# Mutating a nanobody against thaumatin

Target, thaumatin from Pterula gracilis (possibly a single domain): MQLPTFLTVGVVALASLMPVYADHELRIRNNCSFNVTPKWKDASGGLRSGPSMARGTVWSAWIPEYWAAGRLYGQNGACIEPDGARCTLLECTFNNIGFNQCNISRVSGFNIGMAFNWIGGSGCQGGKNCNNANCPNTVAWLPPDSCNGCLSQCNTARVGMEVIFCP

Starting nanobody, numbered sequentially along the chain: QVKLQESGGGLVQPGGSLRLSCASSVPVSSFLFTGWYRQAPGKQRELVAGIARNGKANYADSVKGRFTISRDDAKNTVFLQMNSLTTEDTAVYYCNALYRSGGRAGNYWGQGTQVTVSS

Here is the predicted structure of the unmutated complex.
Amino acid sequence: MQLPTFLTVGVVALASLMPVYADHELRIRNNCSFNVTPKWKDASGGLRSGPSMARGTVWSAWIPEYWAAGRLYGQNGACIEPDGARCTLLECTFNNIGFNQCNISRVSGFNIGMAFNWIGGSGCQGGKNCNNANCPNTVAWLPPDSCNGCLSQCNTARVGMEVIFCP
Amino acid sequence: QVKLQESGGGLVQPGGSLRLSCASSVPVSSFLFTGWYRQAPGKQRELVAGIARNGKANYADSVKGRFTISRDDAKNTVFLQMNSLTTEDTAVYYCNALYRSGGRAGNYWGQGTQVTVSS
């Protein structure tokens, strides 16, 4: 992951270091009793990985401003990479011109509970919580293709999100 | 399975206009979101115009008032009308669609069409 780049006023140089304000924060909390490693695919299709997160820890993934049909999952040993088969997915599209939409999905399987809540949205509160393998289609996309209000949208530019494993 | 084909790019003088087309192998009315992205040399790809399934369009500040996205369900095509072009609009323009089939969202791209604005 990247860190800094600095910035003459308003200028970003070299990628390795600080988040660019155009990106979306996924603030991830691991409430599971075991270590979970966040994994996500960006818009280019490359799999990214966070640290192995111990119980009770928080860590943030930074998602590009233009992330279409992106996915994130918590690897506990059950997930088939890179796409997170057999596991609970967060699926999101982000863009700052007015389309930030996410859902939880059980279509590819379920390994751990997951919830999300928008952070910093103007007029956007809440999210979805699928805390077990039987959560309804009001909170997650269910196999084979069932959703009744499971999508959540918040069109605030640069909106962030809290993601909770084992909520 | 979803195929998108852009056309209408080319060379144009500053102040000129172009109309881009994105033809689709599936009904454009079924897309959750359709967008036009562009990528200039040495820059990141950026979304400049998008249209949701309900027909609501949104634009980046850099193109607002000059570009118009539209969707024609009968022609199965999404258009980008680009007016008052400047050299800063020179880029490869890509059509993108978010399409859900079988409970899974897929993200589909055309091959791109070059737009060059120069005198």

All structures and binding effects were computed, and none was measured.

## N107->D

The mutant N107->D ranked lower than the starting design. In the binder's CDR3, N107 had rested against target A68, and with aspartate the complex could not be placed reliably. A methyl side chain offers no partner for a negative charge, which may explain the loss.

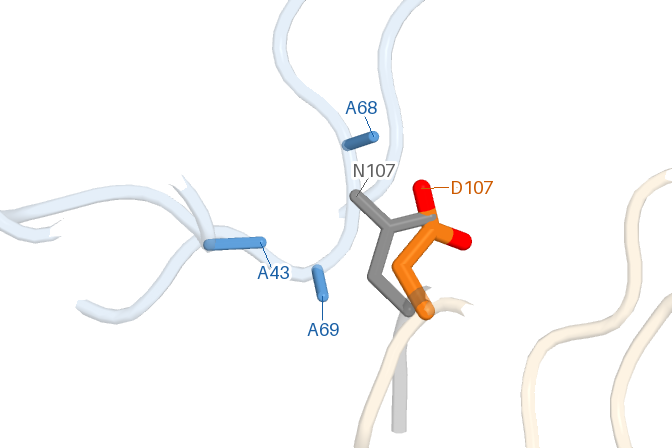
Binder N107->D near target A43, A68 and A69, with the old side chain gray, the new one orange and target residues blue. In every panel, a dashed line is a polar contact in that particular model; some don't hold up in repeat predictions, and the text doesn't count them.

## G50->Y + N107->G

G50->Y + N107->G came out behind in the prediction. G50 in CDR2 had only grazed target I97, and the mutant had no dependable binding position. Tyrosine may have crowded that spot, or glycine may have given up useful contact with target A68.

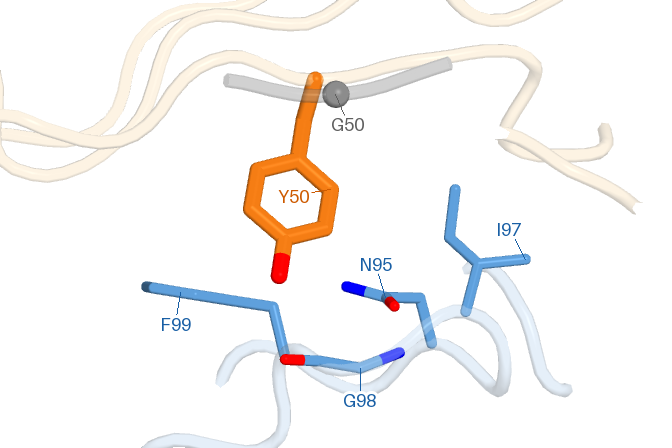
Binder G50->Y beside target N95, I97, G98 and F99.

## L32->H + L98->Y

The predicted effect of L32->H + L98->Y was strongly negative. L32 in CDR1 had brushed target F99, while L98 in CDR3 had leaned on target A69. Both became more polar, ring-bearing residues, but the modelled complex was too uncertain to show which mattered.

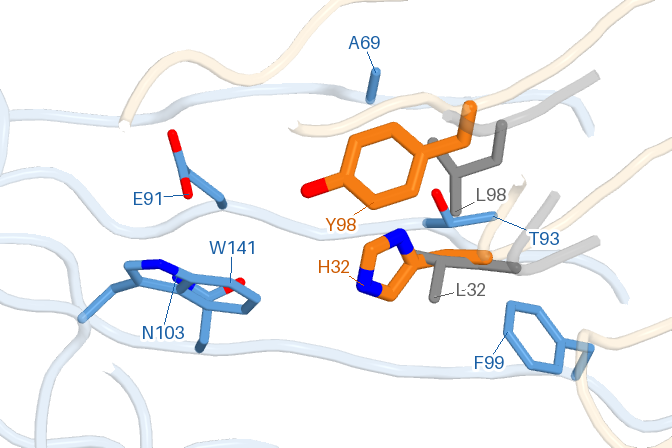
Binder L98->Y and L32->H around target A69, E91, T93, F99 and W141.

## N58->S + N107->L

N58->S + N107->L ranked higher and became the working design. In CDR2, S58 settled against target I97, where asparagine had only skimmed I97 and G98. L107 kept the contact with target A68, plausibly a better nonpolar match than an amide, though either mutation could have supplied the gain.

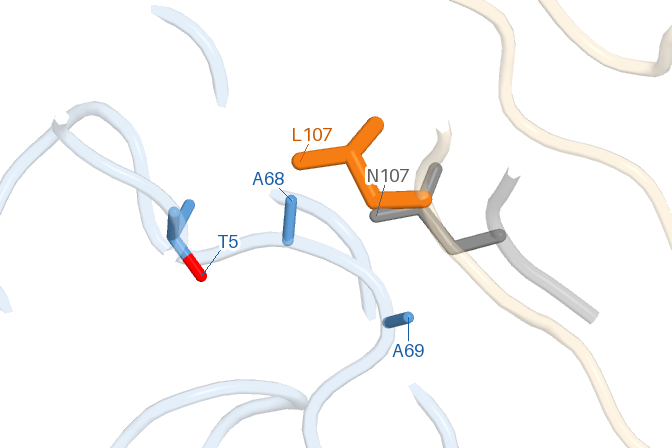
Binder N107->L next to target T5, A68 and A69.

## S58->N + A105->L

S58->N + A105->L came out ahead in the prediction and replaced the working design. The restored N58 lay against target I97 and G98. In CDR3, A105 had scarcely reached target A69, whereas leucine met both A69 and E91.

Elsewhere, binder R100 gained a hydrogen bond to target N103, and binder R104 lost both a close approach to the like-charged target R71 and a salt bridge with target D83. Leucine may have reseated the loop, but its contribution was not isolated.

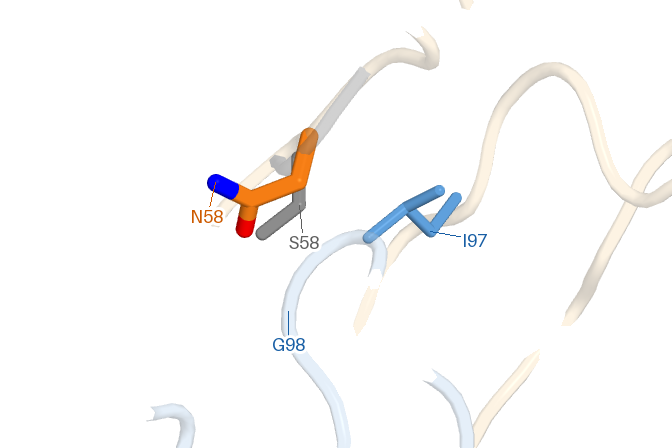
Binder S58->N alongside target I97 and G98.

## L32->F

With L32->F, the predicted effect was positive, and the mutant became the working design. Leucine had made only glancing contact with target F99 and Q101, while phenylalanine pressed against target L151. The larger ring probably buried hydrophobic surface that leucine had left uncovered.

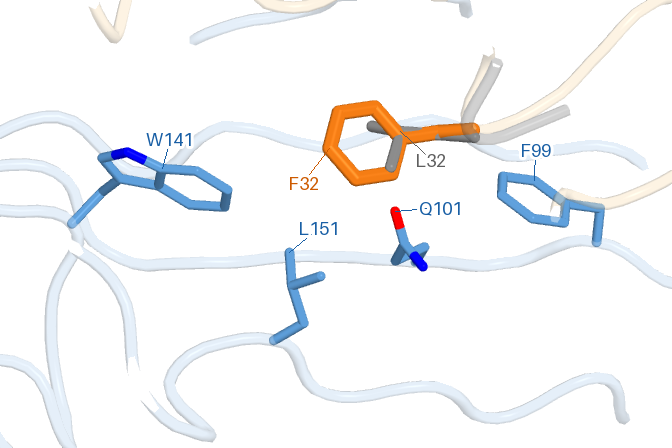
Binder L32->F among target F99, Q101, W141 and L151.

## G50->D + Y59->L

The mutant G50->D + Y59->L ranked far lower than the working design. Both CDR2 residues had lightly touched target I97, and the mutant yielded no trustworthy arrangement. Aspartate beside a hydrophobic residue was a plausible liability, although losing the tyrosine could also have mattered.

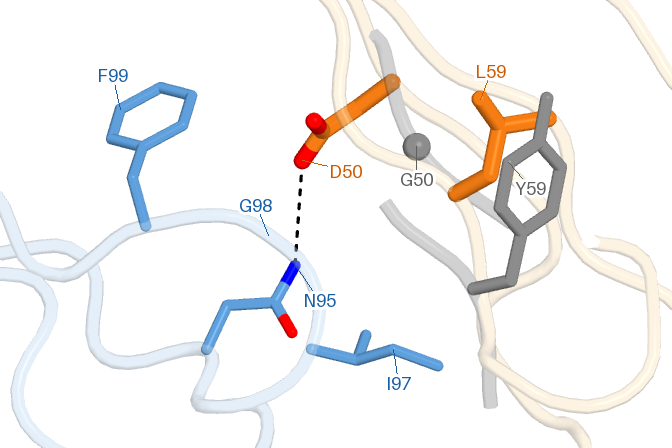
Binder G50->D and Y59->L near target N95, I97, G98 and F99.

## L105->K

L105->K fell far behind in the prediction. Lysine exchanged leucine's contact with target A69 for a hydrogen bond to target N103. Meanwhile, binder R100 lost its own bond to that asparagine, and the backbone of binder G103 lost its hydrogen bond to target D145. The new polar contact apparently came at the expense of those already anchoring CDR3.

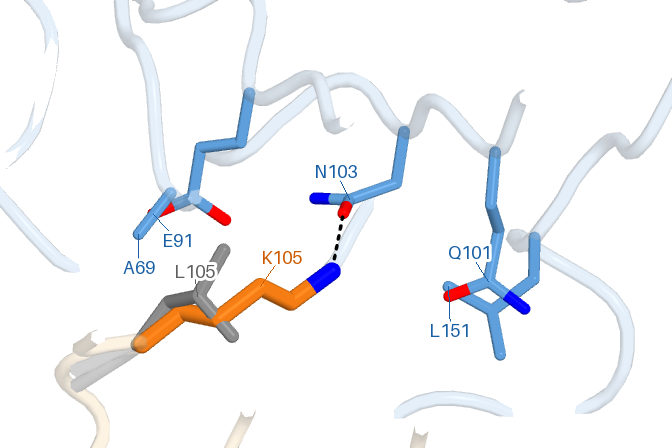
Binder L105->K with target A69, E91, Q101 and N103.

## F33->L + L98->A

For F33->L + L98->A, the predicted effect was large and negative. In CDR1, L33 kept phenylalanine's contact with target F99 and added T93 and N95. However, A98 retained only a faint touch on target T93, where leucine had covered A69, T93 and F99. Framework residue L47 also lost target N95. A gap at binder position 98 could explain the drop, as could removal of the ring at 33.

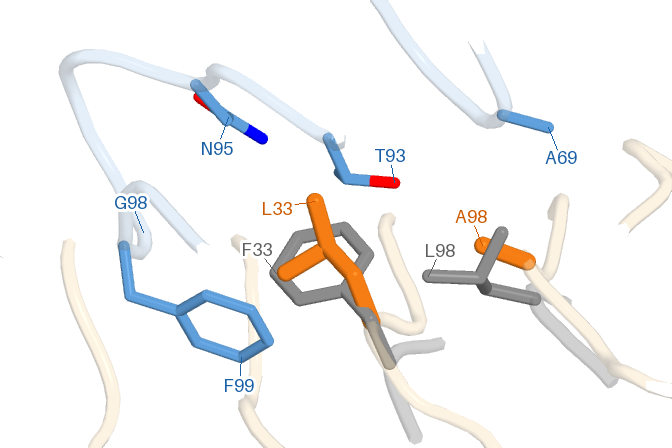
Binder F33->L and L98->A facing target A69, T93, N95 and F99.

## K56->R

K56->R ranked about level with the working design and was not kept. The CDR2 lysine had no persistent partner, whereas arginine hydrogen-bonded to the backbone of target G98 and lay against target N155. The added contacts did not explain the unchanged outcome.

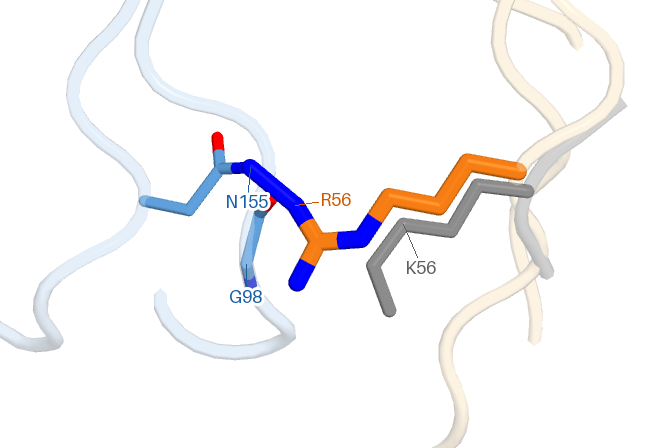
Binder K56->R beside target G98 and N155.

## G50->N + L105->F

G50->N + L105->F came out well behind in the prediction. Binder G50 had sat lightly by target I97 and binder L105 against target A69, but the mutant's placement was unreliable. Either larger side chain may have lacked room. Every replacement of G50 had left the complex uncertain, though always alongside another mutation.

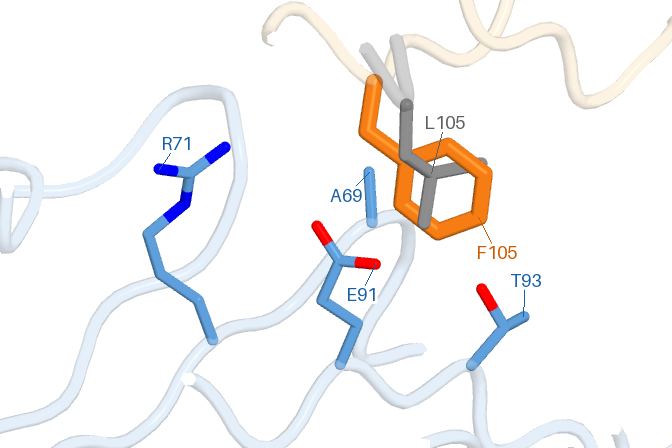
Binder L105->F near target A69, R71, E91 and T93.

## L98->W + G102->R

The pair L98->W + G102->R ranked much lower. W98 held on to target T93 and F99 but lost A69. Further along CDR3, R102 only brushed target P144 and D145, losing glycine's slight touch on target V107 and forming no salt bridge. The backbone bond from binder G103 to target D145 disappeared, suggesting that added bulk at one or both sites had shifted the loop.

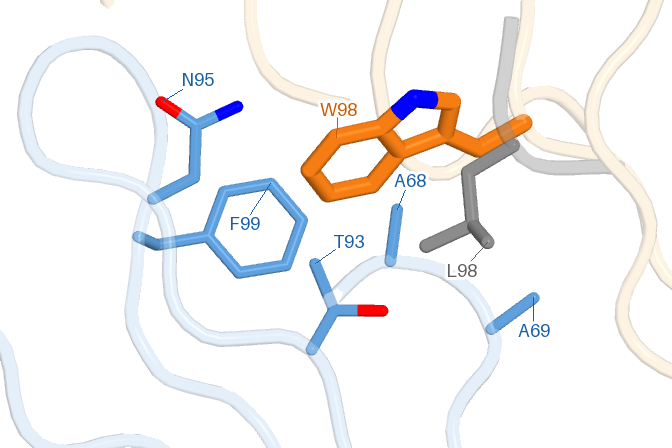
Binder L98->W among target A68, A69, T93, N95 and F99.

## F32->I + L107->F

F32->I + L107->F had a strongly negative predicted effect. I32 still met target L151 and added W141, and F107 stayed against target A68. The losses lay elsewhere: binder L47, N58 and L98 parted from target Y66, I97 and T93, respectively. The new shapes may have tilted the binder despite preserving local hydrophobic contact.

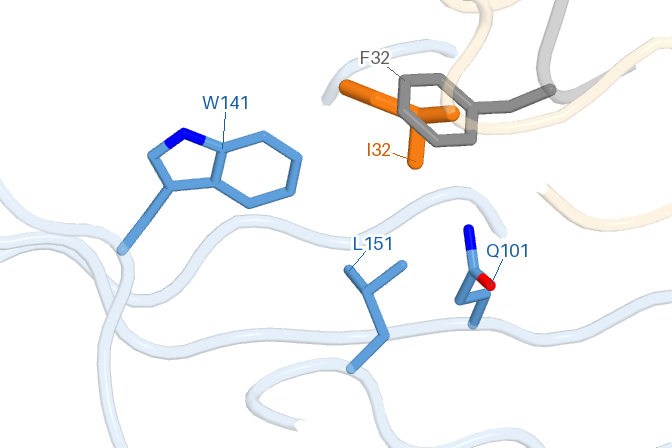
Binder F32->I next to target Q101, W141 and L151.

## N58->F + R100->K

N58->F + R100->K ranked lower than the working design. F58 extended its contact from target I97 to F99 and N155. In CDR3, K100 preserved the salt bridge with target E91 and the contact with W141, but lost the hydrogen bond to target N103. Arginine's branched tip can serve several partners more readily than lysine's amine, a possible explanation that the paired mutation left unconfirmed.

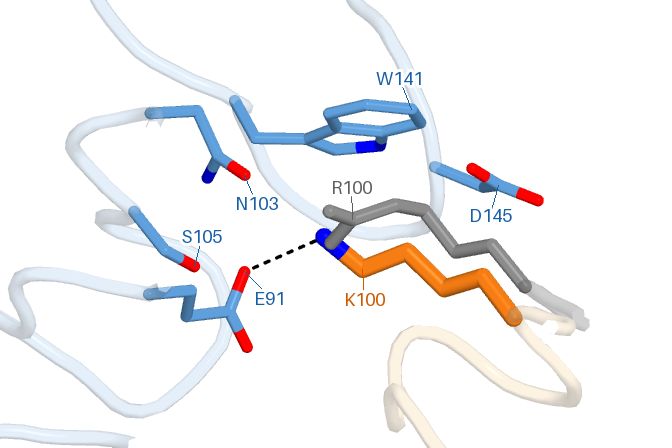
Binder R100->K with target E91, N103, W141 and D145.

## G103->K + L105->M

The prediction put G103->K + L105->M far behind. Binder K103 lay against target V107 but lost glycine's backbone bond to target D145. M105 skimmed target A69, E91, Q101, N103 and W141 without leucine's firm seat on A69, and binder R100 no longer bonded to target N103. Snug packing and hydrogen bonds seemed to have given way to looser contact.

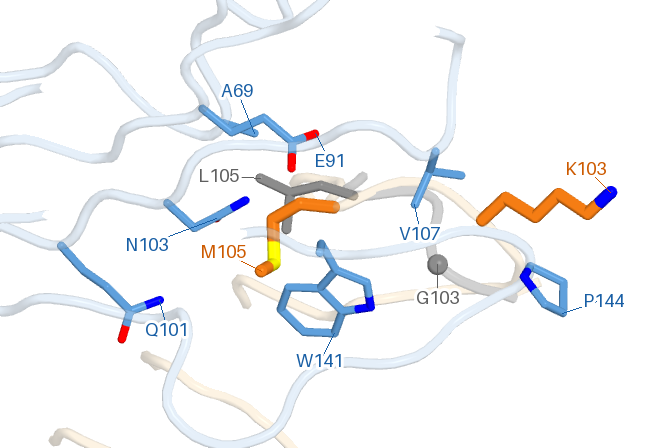
Binder G103->K and L105->M around target A69, E91, N103, V107 and W141.

## F33->D + G102->T

The predicted effect of F33->D + G102->T was sharply negative. Binder F33 had rested on target F99, and binder G102 had grazed target V107, P144 and D145. No credible binding position emerged for the mutant. Aspartate put a charge in place of an aromatic contact, while threonine may have restricted the loop.

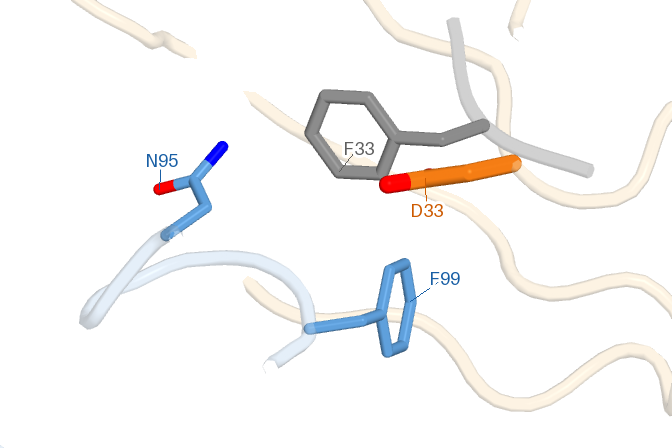
Binder F33->D facing target N95 and F99.

## Y59->G + L107->R

Y59->G + L107->R ranked far lower. Binder Y59 had been in light contact with target I97 and binder L107 in close contact with target A68, but the mutant could not be positioned with confidence. Arginine may have suited the nonpolar alanine poorly, or glycine may have loosened CDR2.

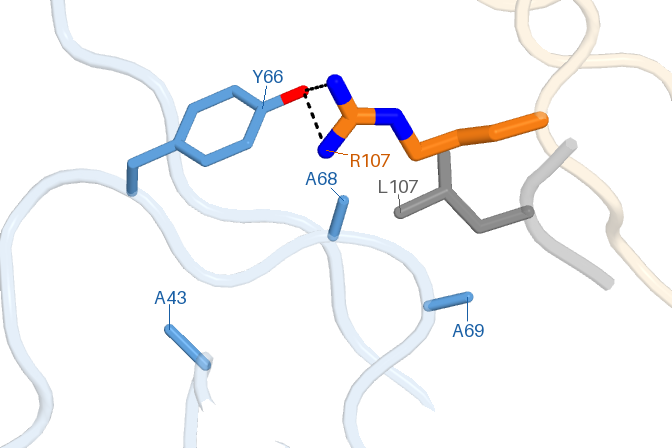
Binder L107->R near target A43, Y66, A68 and A69.

## The final design

The best design carried L32->F + A105->L + N107->L, with position 58 back at asparagine. It came out far ahead of the start in the prediction, with a confidently modelled interface.

Final sequence: QVKLQESGGGLVQPGGSLRLSCASSVPVSSFFFTGWYRQAPGKQRELVAGIARNGKANYADSVKGRFTISRDDAKNTVFLQMNSLTTEDTAVYYCNALYRSGGRLGLYWGQGTQVTVSS

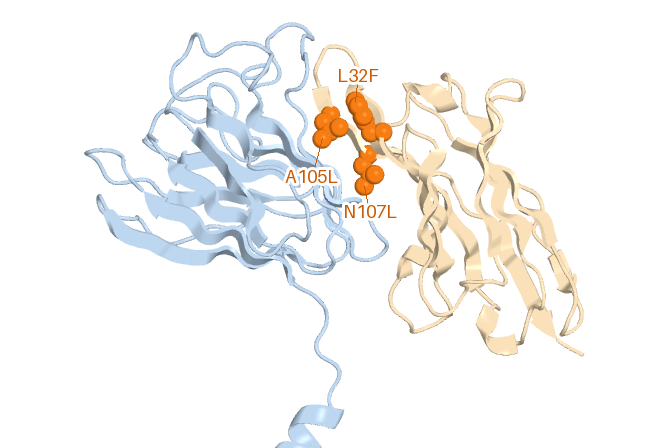
The whole final complex, with the target pale blue, the binder pale orange and side chains that differ from the start as orange spheres.

## What the predictions favored

The predictions favored closely fitted hydrophobic side chains. Binder F32 covered target L151, the only gain traced to a lone mutation. Binder F33 and A52 met target F99, while leucines at 98, 105 and 107 covered target A68, A69, T93 and F99. Binder L47 lay against target Y66, N95 and I97, with binder N58 also supporting I97.

The favored polar anchors were arginine at binder position 100, engaging target E91, N103 and W141, and glycine at binder position 103, whose backbone bonded to target D145.

The clearest things to avoid were lysine at binder position 105 and aspartate at 107, each unfavorable alone. Paired mutations also argued, less directly, against replacing binder glycines 50, 102 and 103, resizing L98, or putting aromatic rings at 105 and 107. Extra contacts alone did not improve predicted binding, and mutants that disturbed the CDR3 hydrogen bonds consistently ranked lower.